The starting design is a nanobody directed at a tail assembly chaperone from Microbacteriaceae. It has no definite seat on the target, as the prediction cannot place it with confidence. All structures and binding effects described here are computed, and none is a laboratory measurement.

Target sequence: MSETPTAVQALQIKAKSRPALVVEYDGTEYTLPGRVPPEIMTIQAQNKKPKNPAKDVQEQWQRDLGVATMDKFLELVVPEDLRAAVDLEDLETVFEHWAEHVGLGESKDSKN

Starting nanobody: EVQLVESGGGLVQAGGSLRLSCVASGIDDVLVLMAWYRQPPGNERDWVATIFGFFTARADSVKGRFTVSRDNAKNTLYLQMNSLEPEDTATYYCWDRARKIWGQGTLVTVSS

Predicted starting complex, target first:
């Protein structure tokens, strides 16, 4: 497993710290973080819903939000070389395994 | 004040289907990172599914049977539950991870 020193060293002690997730894709191993990047929590604030939108504006905003969410997942979670290799259908599979591994929807990180 | 309200629970025979809704009120923002949890009688809350943008992840026990979706225009999260089993009996909660807010829950009872 190839890691940058700063990413691995910082995460070992936390109560919800999990090991990095190793994904084998088409014969190559890739490492995804064992934690939820905090920047994922700011997507809502950066993509606010328009007030009283016309139908076209609402539909465009929904598309923009989908793209922003995908871009953040790719930027923060998916290594650049995996991003270049993976297709969209397989990216959804990668997300599902990663989300389960880090407990993306779990409440422990959001206690109170 | 932001509130999440679940609905759609009830009594259903094994093999049946239910669709749960979670409506957010008091929110101008989107429901970007949301989850469904369930709490069987006398037990802890268990993670069921997460939705992040258009990505979804589900617990192994519900894969193939439950589907998460949402309507951002209505600030509503859905859980479609098919092929229900008695083990699915629980109070179902929605969870907004970004705001750290739980809904009040909706009871699902699956009879054999």
């Amino acid at each position: 497993m190839s890691e940058t020193p700063t990413a691995v060293q910082a995460l070992q002690i936390k109560a919800k710290s999990r090991p990095a997730l190793v994904v084998e894709y088409d014969g190559t191993e890739y490492t995804l973080p064992g934690r939820v990047p905090p920047e994922i929590m700011t997507i809502q604030a950066q993509n606010k819903k328009p007030k009283n939108p016309a139908k076209d504006v609402q539909e465009q905003w929904q598309r923009d939000l989908g793209v922003a969410t995908m871009d953040k997942f790719l930027e923060l979670v998916v290594p650049e070389d995996l991003r270049a290799a993976v297709d969209l259908e397989d990216l959804e599979t990668v997300f599902e395994h990663w989300a389960e591994h880090v407990g993306l929807g779990e409440s422990k990180d959001s206690k109170n | 004040e932001v509130q999440l309200v679940e609905s759609g629970g009830g009594l259903v025979q094994a093999g049946g289907s239910l669709r749960l809704s979670c409506v957010a009120s008091g929110i101008d923002d989107v429901l970007v990172l949301m989850a469904w949890y369930r709490q069987p009688p006398g037990n802890e809350r268990d993670w069921v599914a997460t939705i992040f943008g258009f990505f979804t992840a589900r617990a192994d026990s519900v894969k193939g049977r439950f589907t998460v979706s949402r309507d951002n225009a209505k600030n509503t999260l859905y859980l479609q539950m098919n092929s229900l089993e008695p083990e699915d009996t629980a109070t179902y909660y929605c969870w907004d991870r970004a705001r750290k807010i739980w809904g009040q829950g909706t009871l699902v009872t699956v009879s054999s």

Residues are numbered sequentially along each chain, without an antibody numbering scheme.

## Design 1: D96S

Replacing the binder's D96 with serine removes a negative charge from CDR3, and the design is predicted to bind worse than the start. Neither version can be placed reliably, so contacts offer no explanation. The start remains the best design so far.

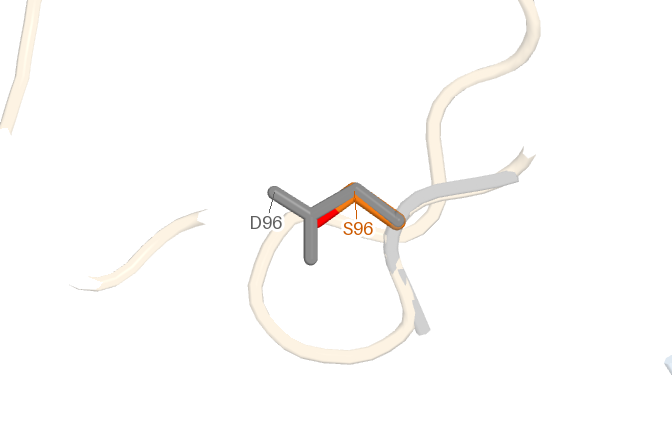
D96S, with the old binder laid onto the new pose and no target residue near enough to draw; close-ups show old side chains gray, new ones orange and target residues blue. Dashes in these pictures mark polar contacts in a single prediction; the text counts only contacts that most of the models share.

## Design 2: V32I, L33F, F55M

With V32I and L33F in CDR1 and F55M in CDR2, the modelled interaction gets much stronger. A definite pose emerges. The binder's I32 lies against target Q44, L65 and T69, its F33 against V36, I40 and W98, and its M55 against M70, F73 and F95.

This surface is mostly helical and hydrophobic. Larger CDR1 side chains and a flexible methionine plausibly fill it better, though no single replacement can take the credit. All three are carried forward.

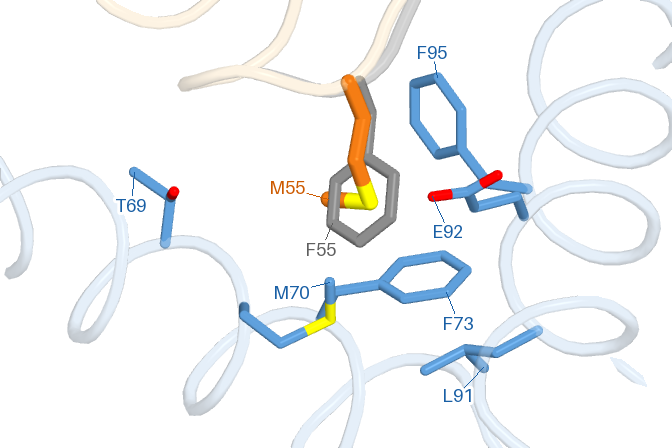
F55M beside target T69, M70, F73 and F95.

## Design 3: D29N, T50P, A98L

Combining D29N in CDR1, T50P in CDR2 and A98L in CDR3 is far inferior by the score to design 2. The pose becomes uncertain. Previously, binder D29 met target Q44, T50 met A99, and A98 grazed M41 and Q44. Proline may distort the backbone or leucine may crowd the interface, but their effects cannot be separated.

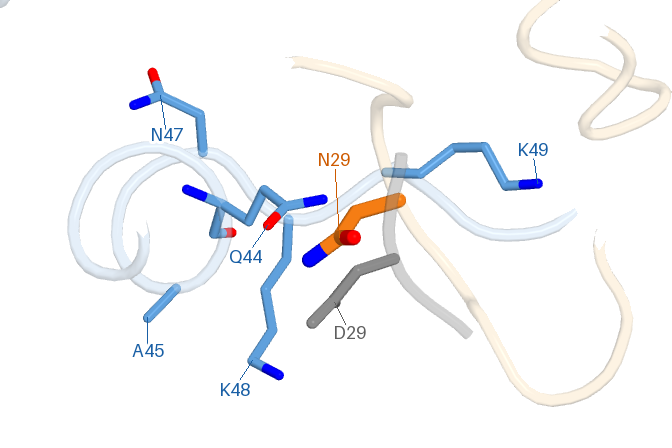
D29N, overlaid on the earlier pose, near target Q44, K48 and K49.

## Design 4: D29S, M55L

The pair D29S and M55L weakens the modelled interaction. Binder S29 makes no steady contact, whereas aspartate touched target Q44. Binder L55 keeps methionine's partners, target M70, F73 and F95. The cost could lie in shortening and neutralizing position 29, or in a poorer fit of branched leucine. Design 2 stays in place.

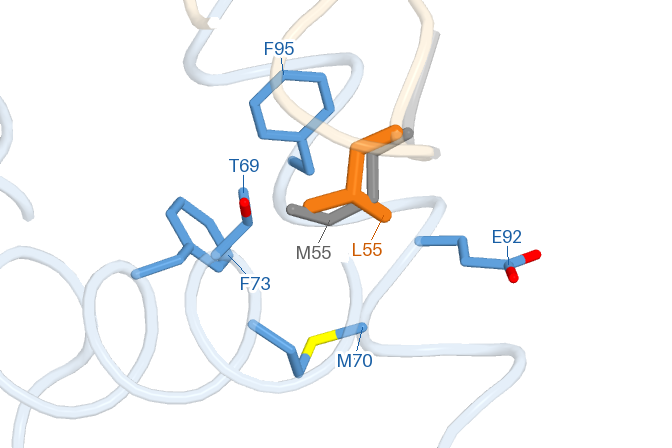
M55L among target M70, F73 and F95.

## Design 5: F33V, F52V

Putting valine at binder positions 33 and 52 gives a design predicted to bind far worse. Position 33 trades target V36, I40 and W98 for M41. Position 52 keeps target F95 and gains L104, but loses I40, I43, T69 and F73.

Elsewhere, binder D29 gains a hydrogen bond to the target's K49 backbone, while V30 reaches target Q44 and I32 reaches I43. However, framework Y37 loses its hydrogen bonds to the target's G103 backbone and E106, along with its contact with S107. Removing so much bulk seems to shift the binder, and both valines are dropped.

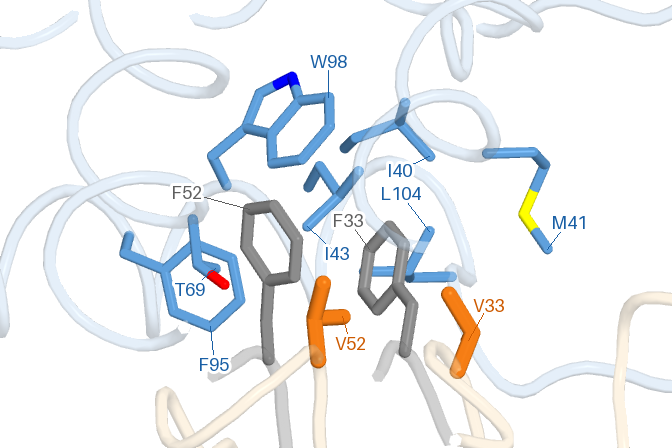
F52V and F33V near target I40, M41, F95 and W98.

## Design 6: D29Y, G53T

The modelled interaction gets much weaker with D29Y in CDR1 and G53T in CDR2. Binder D29 had touched target Q44 and G53 had brushed T69, but the variant has no reliable placement. Glycine may be needed for a tight space or a turn, although the bulky tyrosine could equally be responsible.

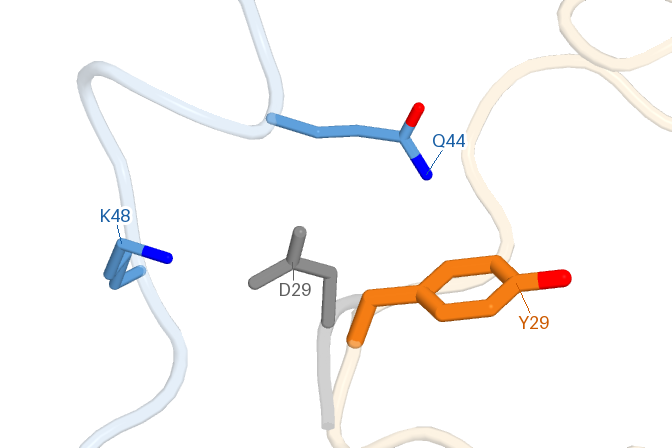
D29Y, overlaid on the earlier pose, beside target Q44 and K48.

## Design 7: F33L, F52Y

F33L and F52Y together are far inferior by the score, and design 2 is kept. The pose is no longer trustworthy. Leucine removes the ring that met target V36, I40 and W98. Tyrosine adds a hydroxyl where binder F52 lay among target I40, I43, T69, F73 and F95, largely nonpolar surroundings in which it might lack a hydrogen-bond partner.

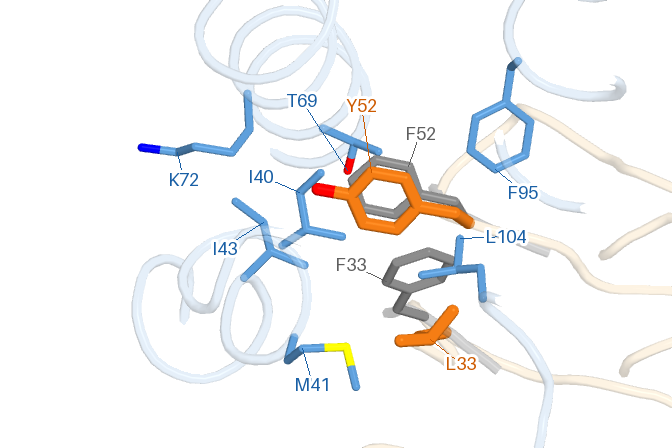
F52Y and F33L near target I40, I43, T69 and F95.

## Design 8: F52L, F54D

With F52L and F54D, both in CDR2, the nanobody is predicted to bind better. Binder L52 retains target T69, F73 and F95 while giving up I40 and I43. Binder D54 has no steady partner, whereas phenylalanine rested on target G66 and M70.

The lost contacts do not explain the gain. Leucine may sit more comfortably, or aspartate may suit an exposed part of the loop. This becomes the best design so far, and both replacements carry forward.

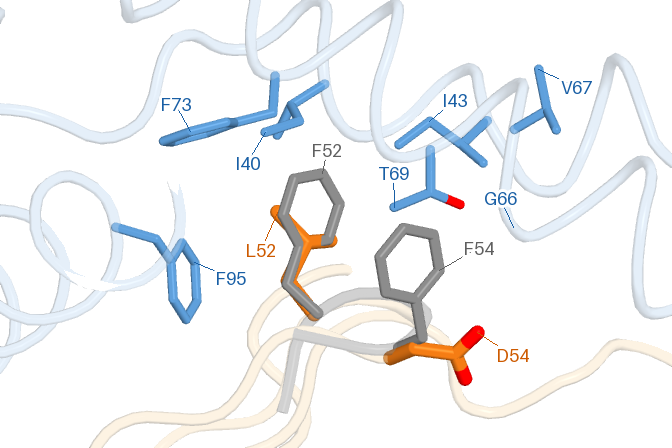
F52L and F54D near target G66, T69, F73 and F95.

## Design 9: I32T

The single CDR1 replacement I32T makes the modelled interaction much weaker than in design 8. Isoleucine lay against target Q44 and L65, and with threonine the pose dissolves into uncertainty. Both side chains branch at the beta carbon, but threonine is smaller and polar, so the site appears to need hydrophobic bulk. Isoleucine stays.

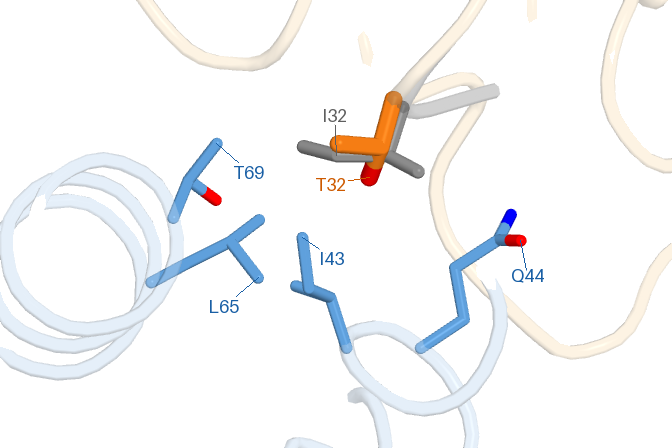
I32T, overlaid on the earlier pose, near target Q44, L65 and T69.

## Design 10: T50Q, R97N

T50Q in CDR2 with R97N in CDR3 is predicted to bind far worse. Binder T50 had rested against target A99, while R97 touched V36 and formed a salt bridge with E106. No dependable pose remains. Glutamine may be too long for its site, or asparagine too short to reach arginine's partners.

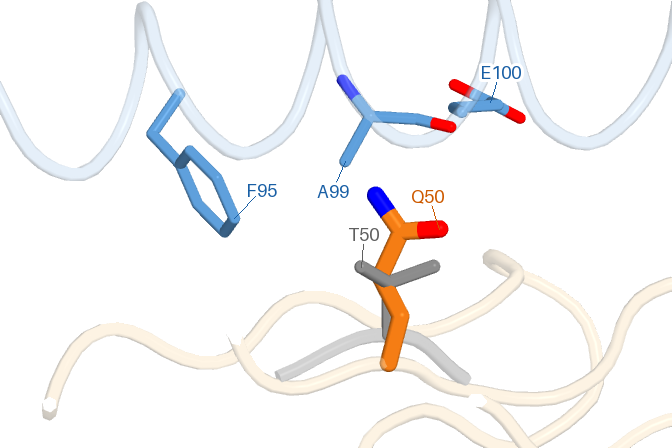
T50Q, overlaid on the earlier pose, near target F95, A99 and E100.

## Design 11: T50I, G53V, R97K

By the score, the combination of T50I, G53V and R97K is far inferior to design 8. Its placement is uncertain, even though lysine preserves the positive charge that faced target E106. The CDR2 replacements add bulk next to target A99 and T69, so crowding is a possible cause.

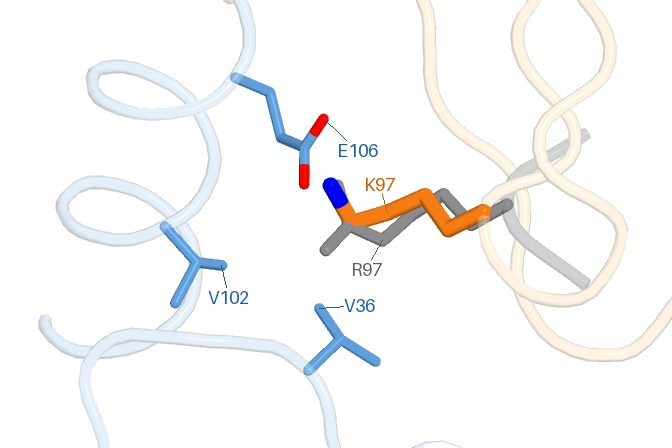
R97K near target V36, V102 and E106.

## Design 12: V30A, I32F, G53E

Introducing V30A and I32F in CDR1 and G53E in CDR2 greatly weakens the modelled interaction. Binder V30 had lain against target W61 and L65, with a backbone hydrogen bond to Q44. Alanine offers less surface there, phenylalanine may overfill the space by target Q44 and L65, and glutamate brings charge toward T69. With no credible pose, these remain possibilities.

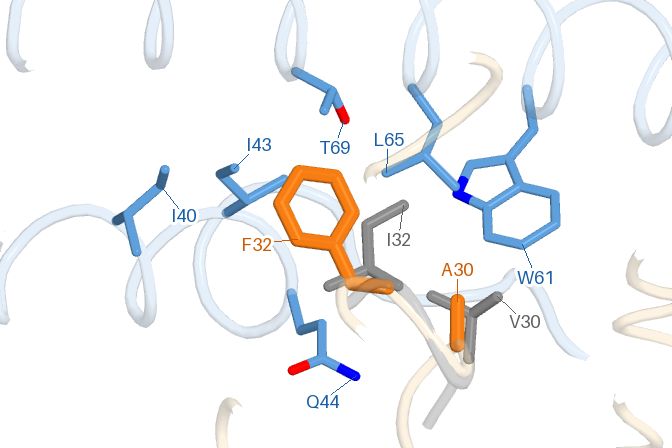
I32F and V30A, overlaid on the earlier pose, near target Q44, W61 and L65.

## Design 13: D29F, A98L

Enlarging two binder residues through D29F and A98L yields far worse predicted binding. D29 had only skimmed target Q44 and K48, and A98 had skimmed M41 and Q44. The variant cannot be placed securely, a reminder that light contact need not mean spare room. A98L also appeared in design 3, but neither design isolates it.

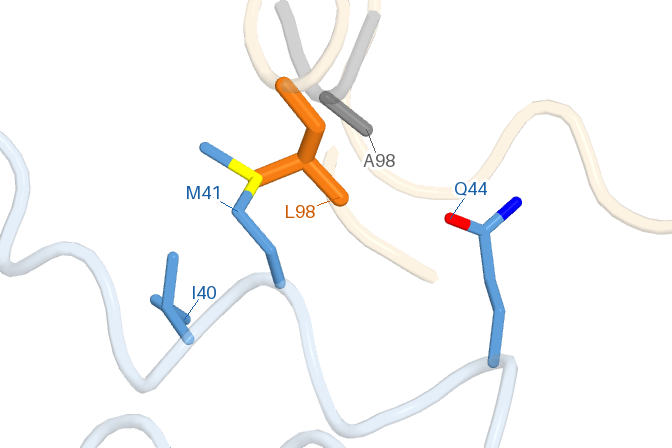
A98L, overlaid on the earlier pose, beside target I40, M41 and Q44.

## Design 14: F33V, T50L, A57W

F33V in CDR1, joined by T50L and A57W in CDR2, is far inferior by the score. Confidence in the pose is lost. Valine strips the ring away from target V36, I40 and W98, while leucine and tryptophan enlarge residues already touching the helix at target A99 and E96. A cavity, a clash or both could be at work.

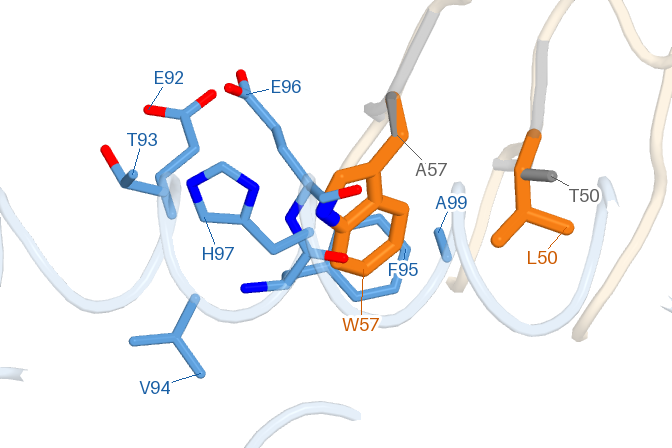
A57W and T50L, overlaid on the earlier pose, near target F95, E96 and A99.

## Design 15: F33P

On its own, F33P is predicted to bind far worse, leaving design 8 as the best design so far. The variant has no settled pose. Proline cannot span target V36, I40 and W98 as phenylalanine does, and it also constrains the backbone. Together with the valine and leucine variants, this suggests that position 33 needs a large hydrophobic side chain.

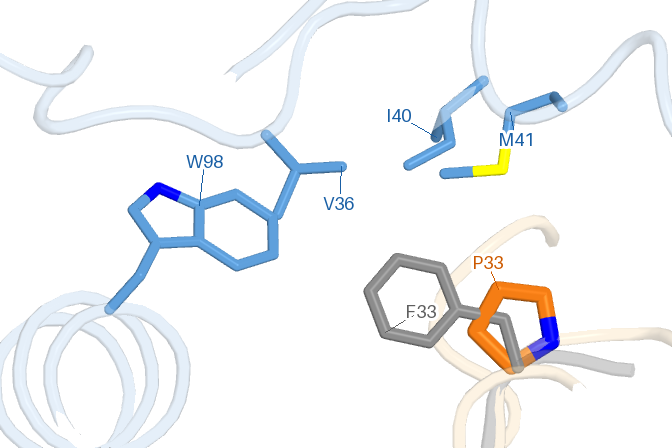
F33P, overlaid on the earlier pose, near target V36, I40 and W98.

## Design 16: R97Y

The modelled interaction gets stronger with R97Y in CDR3. Tyrosine keeps arginine's contacts with target V36 and E106 but gives up the salt bridge. Binder Y37 now leans on target G103, R45 forms a backbone hydrogen bond to S107, and W95 meets E106, while W47 loses A99.

Positive charge is evidently dispensable here in the prediction. A broad ring may cover this site better and let the framework settle differently. The replacement is kept.

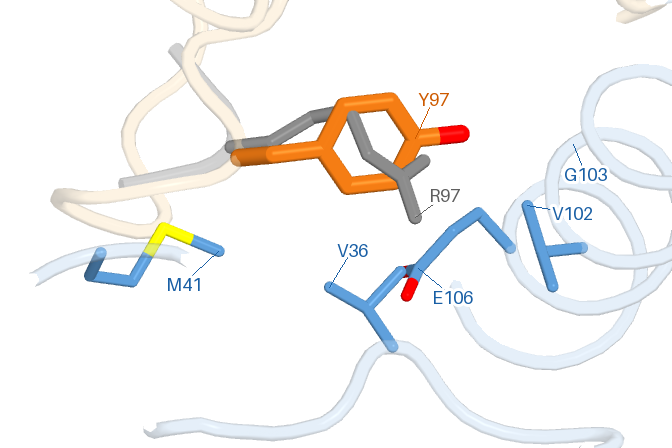
R97Y near target V36, V102, G103 and E106.

## What the target wants

Design 16 is the best overall, with a confidently modelled interface and far better predicted binding than the start. It carries V32I, L33F, F52L, F54D, F55M and R97Y.

Final nanobody: EVQLVESGGGLVQAGGSLRLSCVASGIDDVLIFMAWYRQPPGNERDWVATILGDMTARADSVKGRFTVSRDNAKNTLYLQMNSLEPEDTATYYCWDYARKIWGQGTLVTVSS

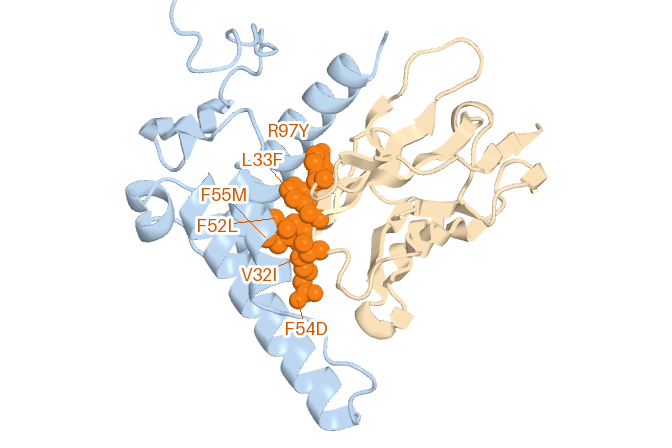
The final complex, with the target pale blue, the binder pale orange and side chains that differ from the start as orange spheres.

The predictions favor hydrophobic side chains fitted to the target's helices. In CDR1, binder V30 and I32 cover the area around target Q44 and L65, and aromatic F33 spans V36, I40, M41 and W98. In CDR2, aliphatic L52 and flexible M55 share target F73 and F95, while position 54 needs no steady contact. In CDR3, tyrosine is preferred to arginine at 97, beside target V36 and E106.

Polar contacts border this core. Binder D29 forms a salt bridge with target K48, and it joins framework N72 and A73 in hydrogen bonding to the target's K49 backbone. On the other side, binder Y37, R45 and W47 engage the target helix from E100 to S107.

The clearest things to avoid are threonine at binder position 32 and proline at 33, each tested alone. Evidence from combined replacements is less certain, but it favors keeping the ring at 33, aspartate at 29, and the small residues T50, G53, A57 and A98.